Scientist: The site we want to cover sets a greasy strand surface beside a loop that carries acidic and polar groups, a proline and a phenylalanine, with an arginine close by. A binder has to bury oil there without stranding charge. The target is a nonstructural protein from unclassified Microviridae, possibly just one domain of it. Here are the sequences.

Target: MKYYTLFDRITREYGVMFTAVNDSDCKRKLAFSQKDNPFTRDLELWFVGEFNQDTAAFSQTDCPVFVALMDDVMATYSTPLGDTEC

Starting antibody, heavy chain then light chain: VH: QVQLQESGPGLVKPSETLSVTCTVSGGSISDKYYIWGWIRQPPGKGLEWIGSIYSVKKIYYNPSLKSRVTISVDTSKNQFSLKLSSVTAADTAVYYCARGELRYDLNLLGLKGGPLEHWGQGTLVTVSS VL: DIQMTQSPSTLSASVGDSVTITCRASQSIYYLLAWYQQKPGKAPKLLIYKASRLESGVPSRFSGSGSGTEFTLTISSLQPDDFATYYCQQHYSLRQTFGQGTKLEIK

Colleague: Residues are counted straight along each chain, so these are not standard antibody numbers. Also, every structure and every effect on binding we discuss is computed, not measured.

In the starting model the heavy chain does the work. Its Leu102 and Leu111 pack on the target's Phe39, Tyr104 packs on Gln34 and Asn37 and hydrogen-bonds to Gln34, and Leu106 sits on Leu6 and Gly15.

Scientist: Take heavy K32R first. Does that candidate bind the target more or less avidly than the start?

Colleague: Equally avidly, by prediction, so the start remains the running best. Lys32 packs on the target's Phe39 and Arg41, with its positive charge uncomfortably near Arg41. Arg32 packs on Pro38 and Arg41 and has the same problem, probably because one positive charge simply replaces another. The pose shifts, and heavy Lys58 gains a salt bridge with the target's Asp36, but there is no net gain.

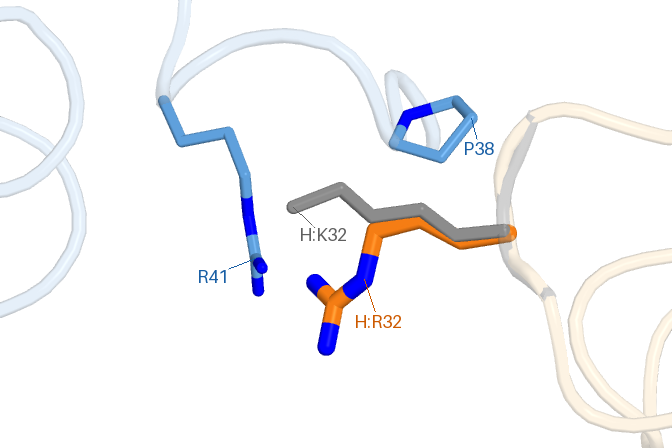
Close-up of heavy K32R, with the old binder laid onto the new pose: old side chain gray, new one orange, and the target's Pro38 and Arg41 blue. Dashes in these pictures mark polar contacts in a single prediction; the discussion ignores those that don't recur across predictions.

Scientist: The next candidate pairs heavy Y33S with heavy L106F. Would the binder bind better or worse?

Colleague: Worse, according to the model, so neither edit is kept. Tyr33 packs on the target's Phe39 and Asp42 and hydrogen-bonds to Asp42; Leu106 packs on Leu6 and Gly15, while its backbone pairs with that of Val16. With both edits the model can't settle on a bound arrangement, so there are no new contacts to read. Serine has no ring to pack with, which may be part of it, but the pair can't be separated.

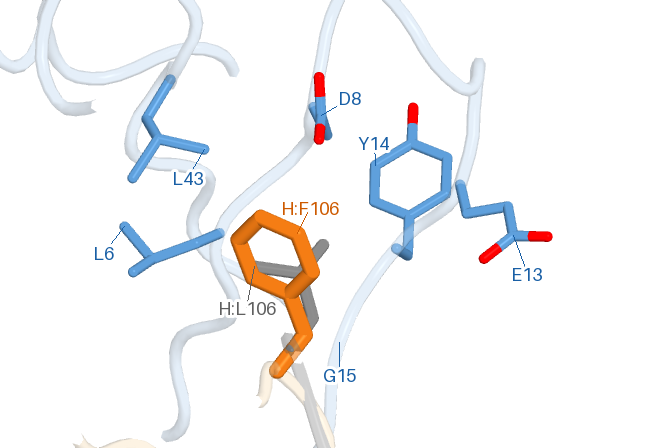
Close-up of heavy L106F, with the target's Leu6, Asp8, Glu13, Tyr14, Gly15 and Leu43.

Scientist: Now heavy Y104Q on its own. Beneficial, detrimental or neutral?

Colleague: Detrimental, as predicted, and the start still stands. Tyr104 lies on the target's Gln34 and Asn37 and hydrogen-bonds to Gln34. Gln104 could still hydrogen-bond in principle, yet no reliable pose emerges. The likely loss is the aromatic ring.

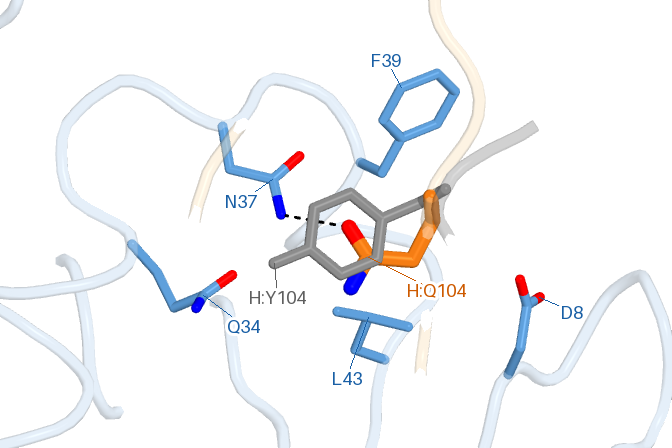
Close-up of heavy Y104Q, with the target's Asp8, Gln34, Asn37, Phe39 and Leu43.

Scientist: Heavy K32R again, this time together with heavy Y104H. How does binding shift, if at all?

Colleague: It shifts downward in the prediction, and both edits are dropped. Lys32 starts on Phe39 and Arg41, Tyr104 on Gln34 and Asn37, and neither replacement is placed with any confidence. Since K32R alone looks neutral, suspicion falls on Y104H, perhaps because histidine is a smaller, more polar ring than tyrosine.

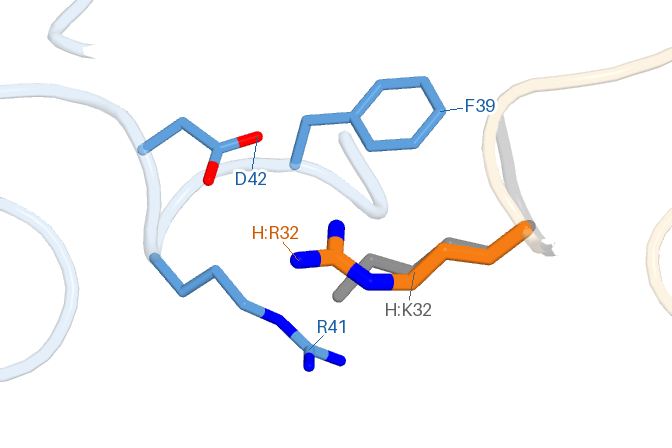
Close-up of heavy K32R from this pair, the variant laid onto the earlier design's pose, with the target's Phe39, Arg41 and Asp42.

Scientist: What about the light chain? Could Y31S boost the avidity of the binder?

Colleague: Yes, it is predicted to boost binding, and light Y31S joins the running best. Oddly, neither Tyr31 nor Ser31 has a lasting contact with the target. The visible change is on the heavy chain: Tyr104 now also packs on the target's Leu6, Phe39 and Leu43, while Lys32 lets go of Phe39. Why a light-chain edit should bring that about, the contacts don't say.

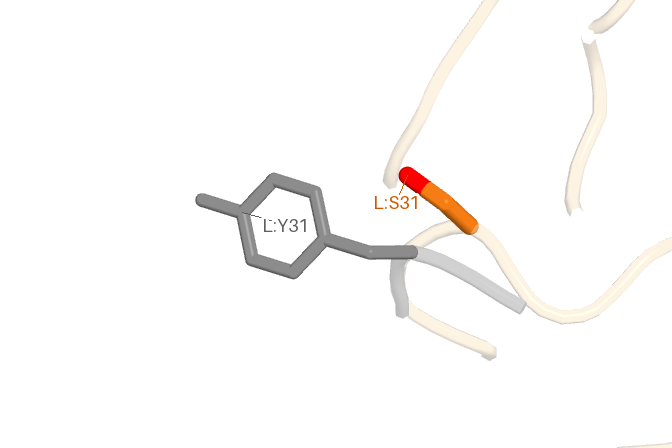
Close-up of light Y31S, where no target residue is close enough to be drawn.

Scientist: With Tyr104 in that new setting, heavy Y104Q comes up again. Does it bind more or less avidly than the running best?

Colleague: Far less avidly, the model says, so Tyr104 stays. It now touches Leu6, Gln34, Asn37, Phe39 and Leu43, and again no dependable pose survives with glutamine. The predicted drop is larger than the first time, plausibly because the ring has more greasy contact to lose.

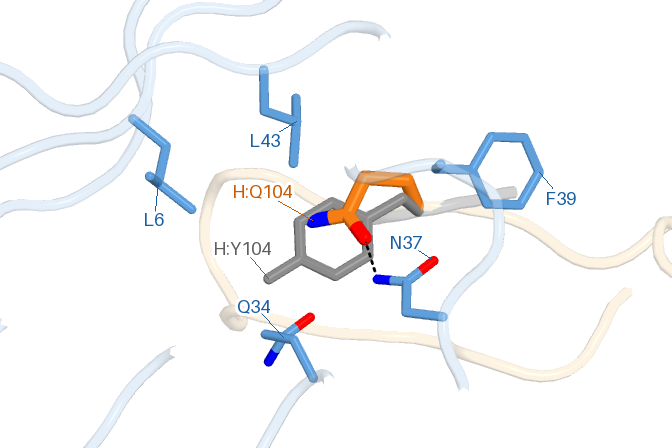
Close-up of heavy Y104Q in the updated design, with the target's Leu6, Gln34, Asn37, Phe39 and Leu43.

Scientist: A broader candidate: heavy S55D, K58N, L102R and L111K. Better or worse?

Colleague: Much worse, by prediction, and all four are discarded. Ser55 only grazes Pro38, but Lys58 holds a salt bridge with the target's Asp36, Leu102 packs on Phe39, and Leu111 packs on Pro38 and Phe39. None of the new side chains is placed reliably. The set removes a matched charge and puts two charged groups where leucines meet an aromatic ring, a poor trade on paper, though no single edit can be blamed.

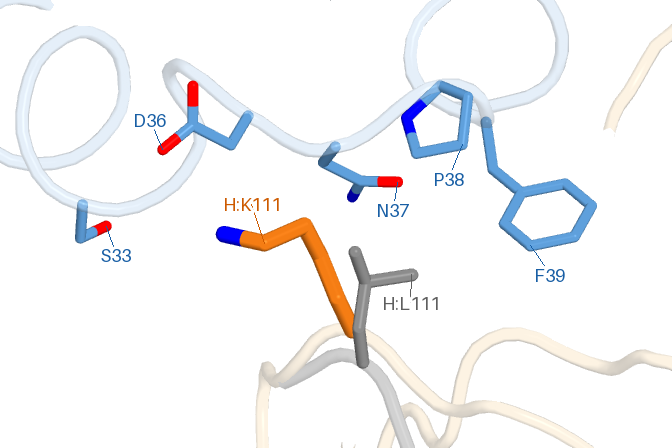
Close-up of heavy L111K, with the target's Ser33, Asp36, Asn37, Pro38 and Phe39.

Scientist: Heavy Y104D, alone. Which label: beneficial, detrimental or neutral?

Colleague: Detrimental, and strongly so in the prediction; the running best is unchanged. Tyr104 has the same five neighbors, from Leu6 to Leu43, and its hydrogen bond to Gln34. Aspartate is short and negatively charged, so it probably can't replace a ring resting on leucines and a phenylalanine. The model finds no trustworthy pose.

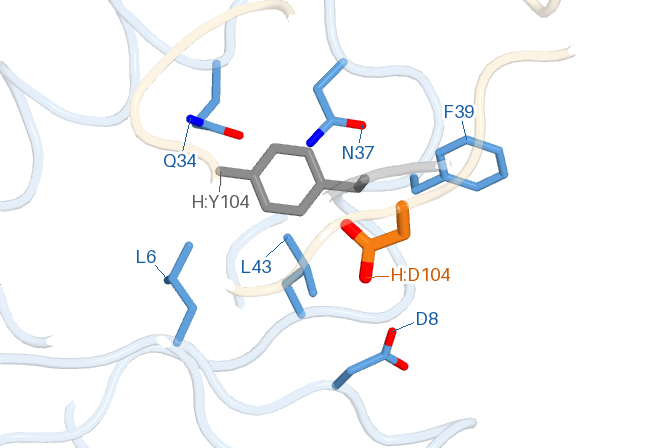
Close-up of heavy Y104D, with the target's Leu6, Asp8, Gln34, Asn37, Phe39 and Leu43.

Scientist: Then heavy Y104F, accompanied by heavy L116I. How does binding shift?

Colleague: It shifts upward, by a large predicted margin, and both edits are carried forward. Phe104 keeps all the packing on Leu6, Gln34, Asn37, Phe39 and Leu43 and gives up only the hydrogen bond to Gln34. The backbone of heavy Leu109 now bonds to Gln34 instead, and Lys32 is back on Phe39. Residue 116 has no steady contact before or after. A purely greasy ring seems to suit these neighbors, but L116I came along too, so the credit isn't settled.

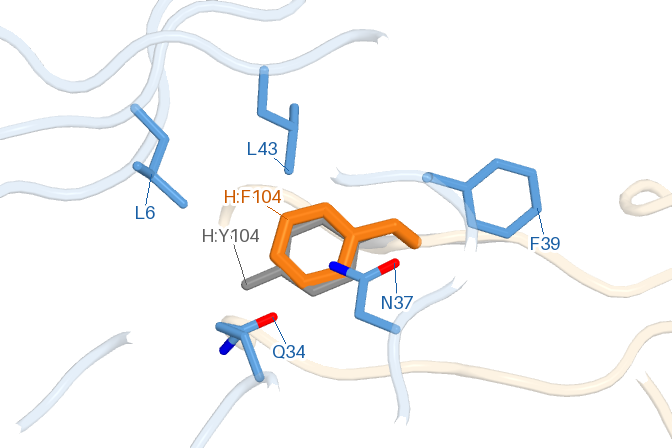
Close-up of heavy Y104F, with the target's Leu6, Gln34, Asn37, Phe39 and Leu43.

Scientist: Another group of four: heavy Y54R, Y60E, L106N and K112T. Could it boost avidity?

Colleague: Yes, a plain gain is predicted, and all four enter the running best. Tyr54 gives up its packing on Pro38 and its hydrogen bond to the backbone of Asp36, and Arg54 merely brushes Asp36. Glu60 and Thr112 make no steady contact. Leu106 had packed on Leu6, Asp8, Glu13 and Gly15; Asn106 keeps Gly15 and the backbone pairing with Val16, and its side chain adds a hydrogen bond to the backbone of Leu6. Heavy Tyr33 also gains packing on Pro38 and a hydrogen bond to its backbone. Lys32 moves to Pro38, losing Phe39 and a salt bridge with Asp42, and Phe104 leaves Leu6. Asparagine may help by offering polar groups to exposed backbone, but the four aren't separated.

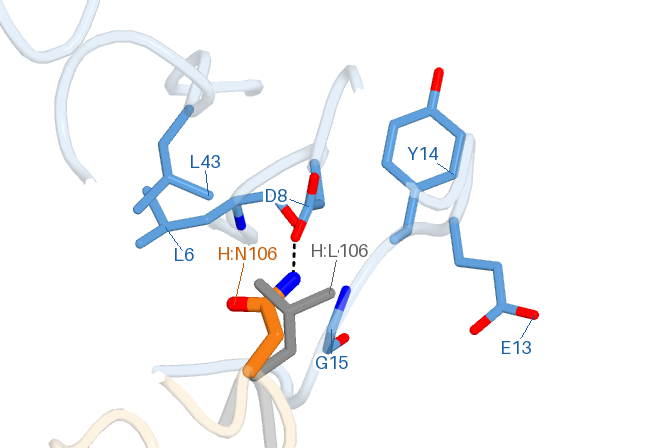
Close-up of heavy L106N, with the target's Leu6, Asp8, Glu13, Tyr14, Gly15 and Leu43.

Scientist: Next, heavy Y33R, R54P, N106D and L111N together. More or less avidly than the running best?

Colleague: Far less avidly, as modelled, so none is kept. Tyr33 now packs on Pro38, Phe39 and Arg41 and hydrogen-bonds to Arg41 and to the backbone of Pro38. Leu111 covers the stretch from Asp36 to Phe39, and Asn106 holds Leu6, Gly15 and Val16. Arg54 matters little by contact. No convincing pose remains after the swap. Arg33 would set positive charge against Arg41, one plausible fault among several.

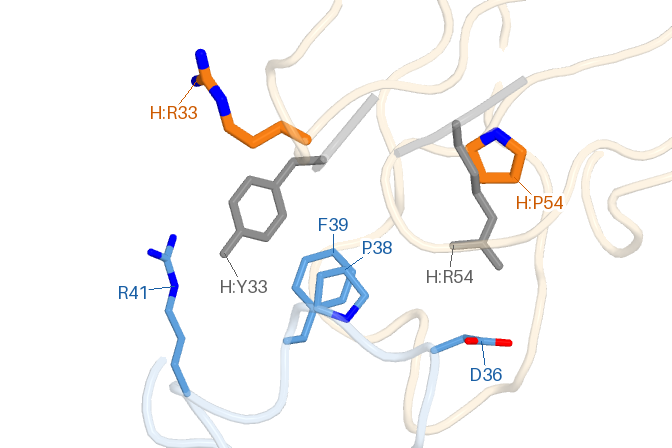
Close-up of heavy Y33R and R54P, the variant laid onto the earlier design's pose, with the target's Asp36, Pro38, Phe39 and Arg41.

Scientist: And heavy Y33D, R103Y, F104V and L111G?

Colleague: Much worse, the prediction says, and the running best holds. Tyr33 and Leu111 have the contacts just described, Phe104 packs on Asn37, Phe39 and Leu43, and Arg103 only skims Phe39. The new side chains can't be placed. Three of the edits shrink a residue that packs on the target, which probably costs buried greasy surface, but the blame can't be divided.

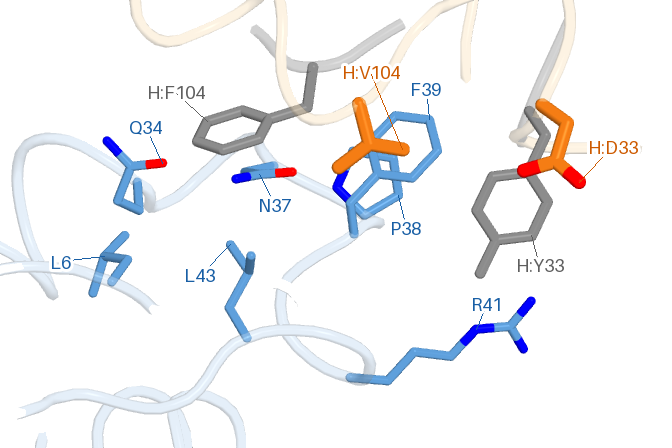
Close-up of heavy F104V and Y33D, the variant laid onto the earlier design's pose, with the target's Leu6, Gln34, Asn37, Pro38, Phe39, Arg41 and Leu43.

Scientist: Heavy N106D with heavy L109D: beneficial, detrimental or neutral?

Colleague: Detrimental, again by a wide predicted margin; both are rejected. Asn106 bonds to the backbone of Leu6, while Leu109 packs on Leu6 and Phe18 and offers its backbone to Gln34. The bound pose can't be trusted once both are aspartate. L109D puts a negative charge against greasy neighbors, a likely contributor, though N106D may share the blame.

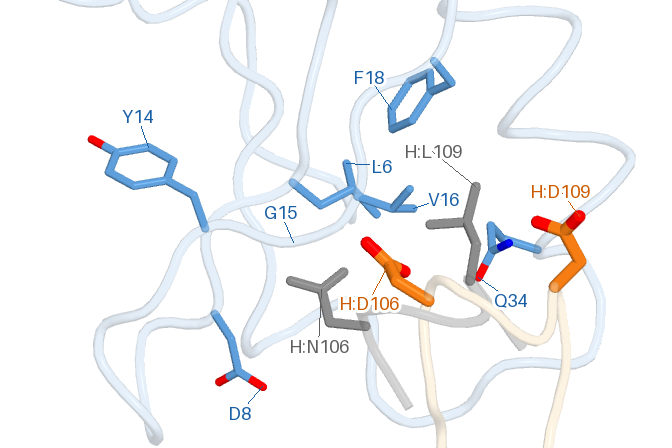
Close-up of heavy N106D and L109D, the variant laid onto the earlier design's pose, with the target's Leu6, Asp8, Tyr14, Gly15, Val16, Phe18 and Gln34.

Scientist: How does binding shift with heavy Y33E, R54S, L109F and L111D?

Colleague: Sharply downward, by prediction, and nothing carries over. The edits replace Tyr33 on Pro38, Phe39 and Arg41, Leu109 on Leu6 and Phe18, and Leu111 along Asp36 to Phe39; Arg54 hardly makes contact. The modelled complex loses any clear pose. L111D would bring negative charge near the target's Asp36, a plausible penalty, but four edits together hide their separate effects.

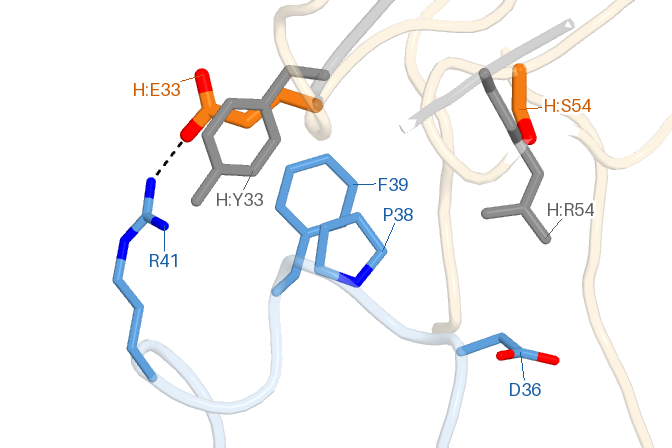
Close-up of heavy Y33E and R54S, with the target's Asp36, Pro38, Phe39 and Arg41.

Scientist: Heavy Y33W keeps an aromatic ring there. Could it boost binding?

Colleague: No, the model predicts weaker binding, so Tyr33 stays. This one is a single edit with a readable pose. Trp33 still packs on Pro38, Phe39 and Arg41, but both of tyrosine's hydrogen bonds, to Arg41 and to the backbone of Pro38, are gone. Packing alone apparently isn't enough here.

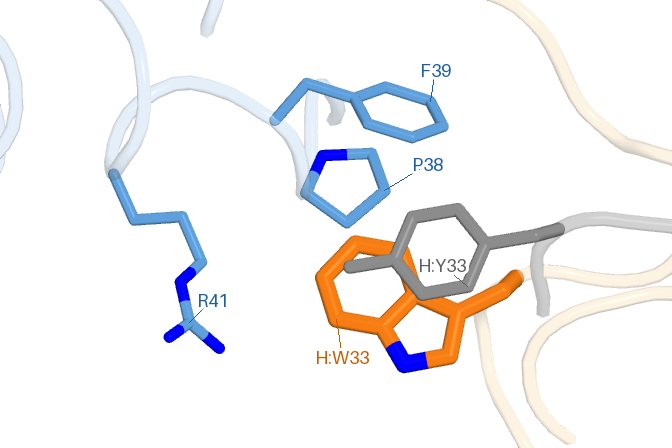
Close-up of heavy Y33W, with the target's Pro38, Phe39 and Arg41.

Scientist: Does heavy G110K bind more avidly, or less?

Colleague: Equally avidly, in the prediction, and the running best is left as it was. Neither Gly110 nor Lys110 has a steady contact with the target. Leu109's backbone hydrogen bond to Gln34 disappears, yet the predicted cost is negligible. Lysine probably does little because it meets nothing.

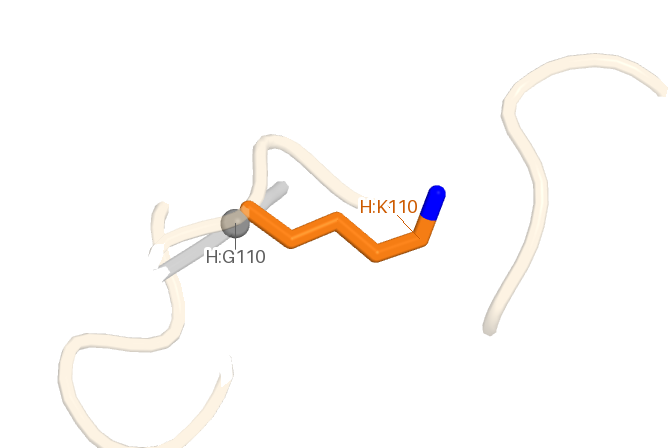
Close-up of heavy G110K, where no target residue is close enough to be drawn.

Scientist: Heavy L109I with heavy L111S. Better or worse?

Colleague: Far worse, the model suggests, and both leucines stay. Leu109 packs on Leu6 and Phe18, Leu111 on Asp36 through Phe39, and no firm pose is left to compare. Isoleucine is still greasy while serine is small and polar, so L111S is the likelier culprit, but that is a guess.

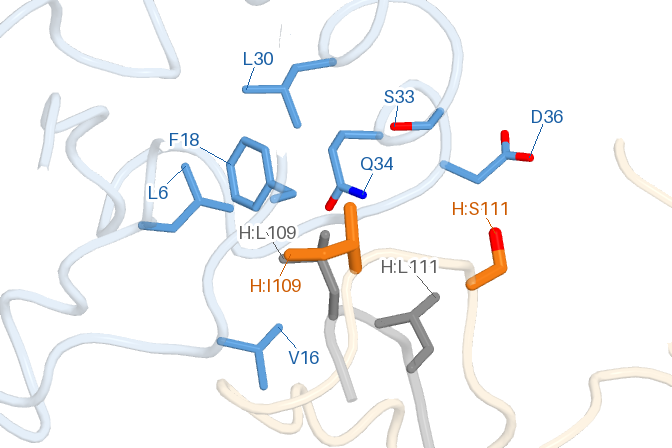
Close-up of heavy L109I and L111S, with the target's Leu6, Val16, Phe18, Leu30, Ser33, Gln34 and Asp36.

Scientist: And heavy K32F, R103F, F104H and N106H?

Colleague: Detrimental, heavily so by prediction; all four are dropped. Lys32 packs on Pro38, Arg103 just reaches Phe39, Phe104 packs on Asn37, Phe39 and Leu43, and Asn106 holds Leu6, Gly15 and Val16. The replacements have no reliable placement. F104H trades a greasy ring for a more polar one, which may hurt, but the set can't be untangled.

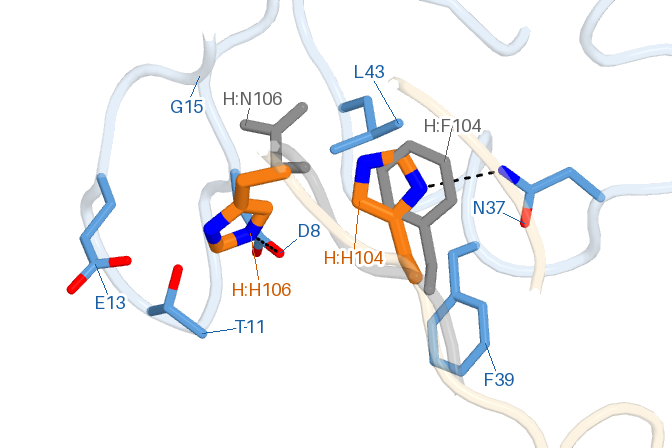
Close-up of heavy N106H and F104H, with the target's Asp8, Thr11, Glu13, Gly15, Asn37, Phe39 and Leu43.

Scientist: So where does that leave the design?

Colleague: The overall best carries light Y31S and heavy Y104F, L116I, Y54R, Y60E, L106N and K112T. It is predicted to bind far better than the start, with a confidently modelled interface.

Final design, heavy chain then light chain: VH: QVQLQESGPGLVKPSETLSVTCTVSGGSISDKYYIWGWIRQPPGKGLEWIGSIRSVKKIEYNPSLKSRVTISVDTSKNQFSLKLSSVTAADTAVYYCARGELRFDNNLLGLTGGPIEHWGQGTLVTVSS VL: DIQMTQSPSTLSASVGDSVTITCRASQSIYSLLAWYQQKPGKAPKLLIYKASRLESGVPSRFSGSGSGTEFTLTISSLQPDDFATYYCQQHYSLRQTFGQGTKLEIK

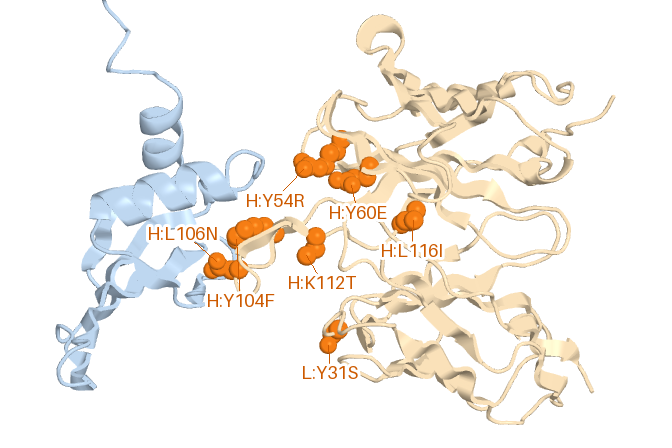
The whole final complex, target pale blue and binder pale orange, with the side chains that differ from the start as orange spheres.

Scientist: What does this target want from a binder, then?

Colleague: The predictions favor a heavy-chain interface built on greasy contact, with a few well-placed polar groups. Position 104 wants a large aromatic side chain against Asn37, Phe39 and Leu43: glutamine and aspartate each fail alone, and phenylalanine appears in the largest gain, though alongside L116I. Position 33 wants tyrosine, for both its ring and its hydrogen bonds; tryptophan alone loses ground, and the other replacements fail only in groups.

Leucine looks right at 109, over Leu6 and Phe18, and at 111, over Asp36 to Phe39. Every replacement there falls within a losing group, so that advice is softer. Leu102 packs on Pro38 and Phe39, and its one replacement, arginine, also fails in a group. Asparagine at 106 fits the backbone around Leu6 and Val16, again on grouped evidence. Lys58 is worth keeping for its salt bridge with Asp36, while position 32 accepts lysine or arginine about equally.

What to avoid is charge or small polar groups where the greasy contacts sit, and several changes to contact residues at once, which leave little to learn from when they fail. Whether any of these designs really binds remains unknown.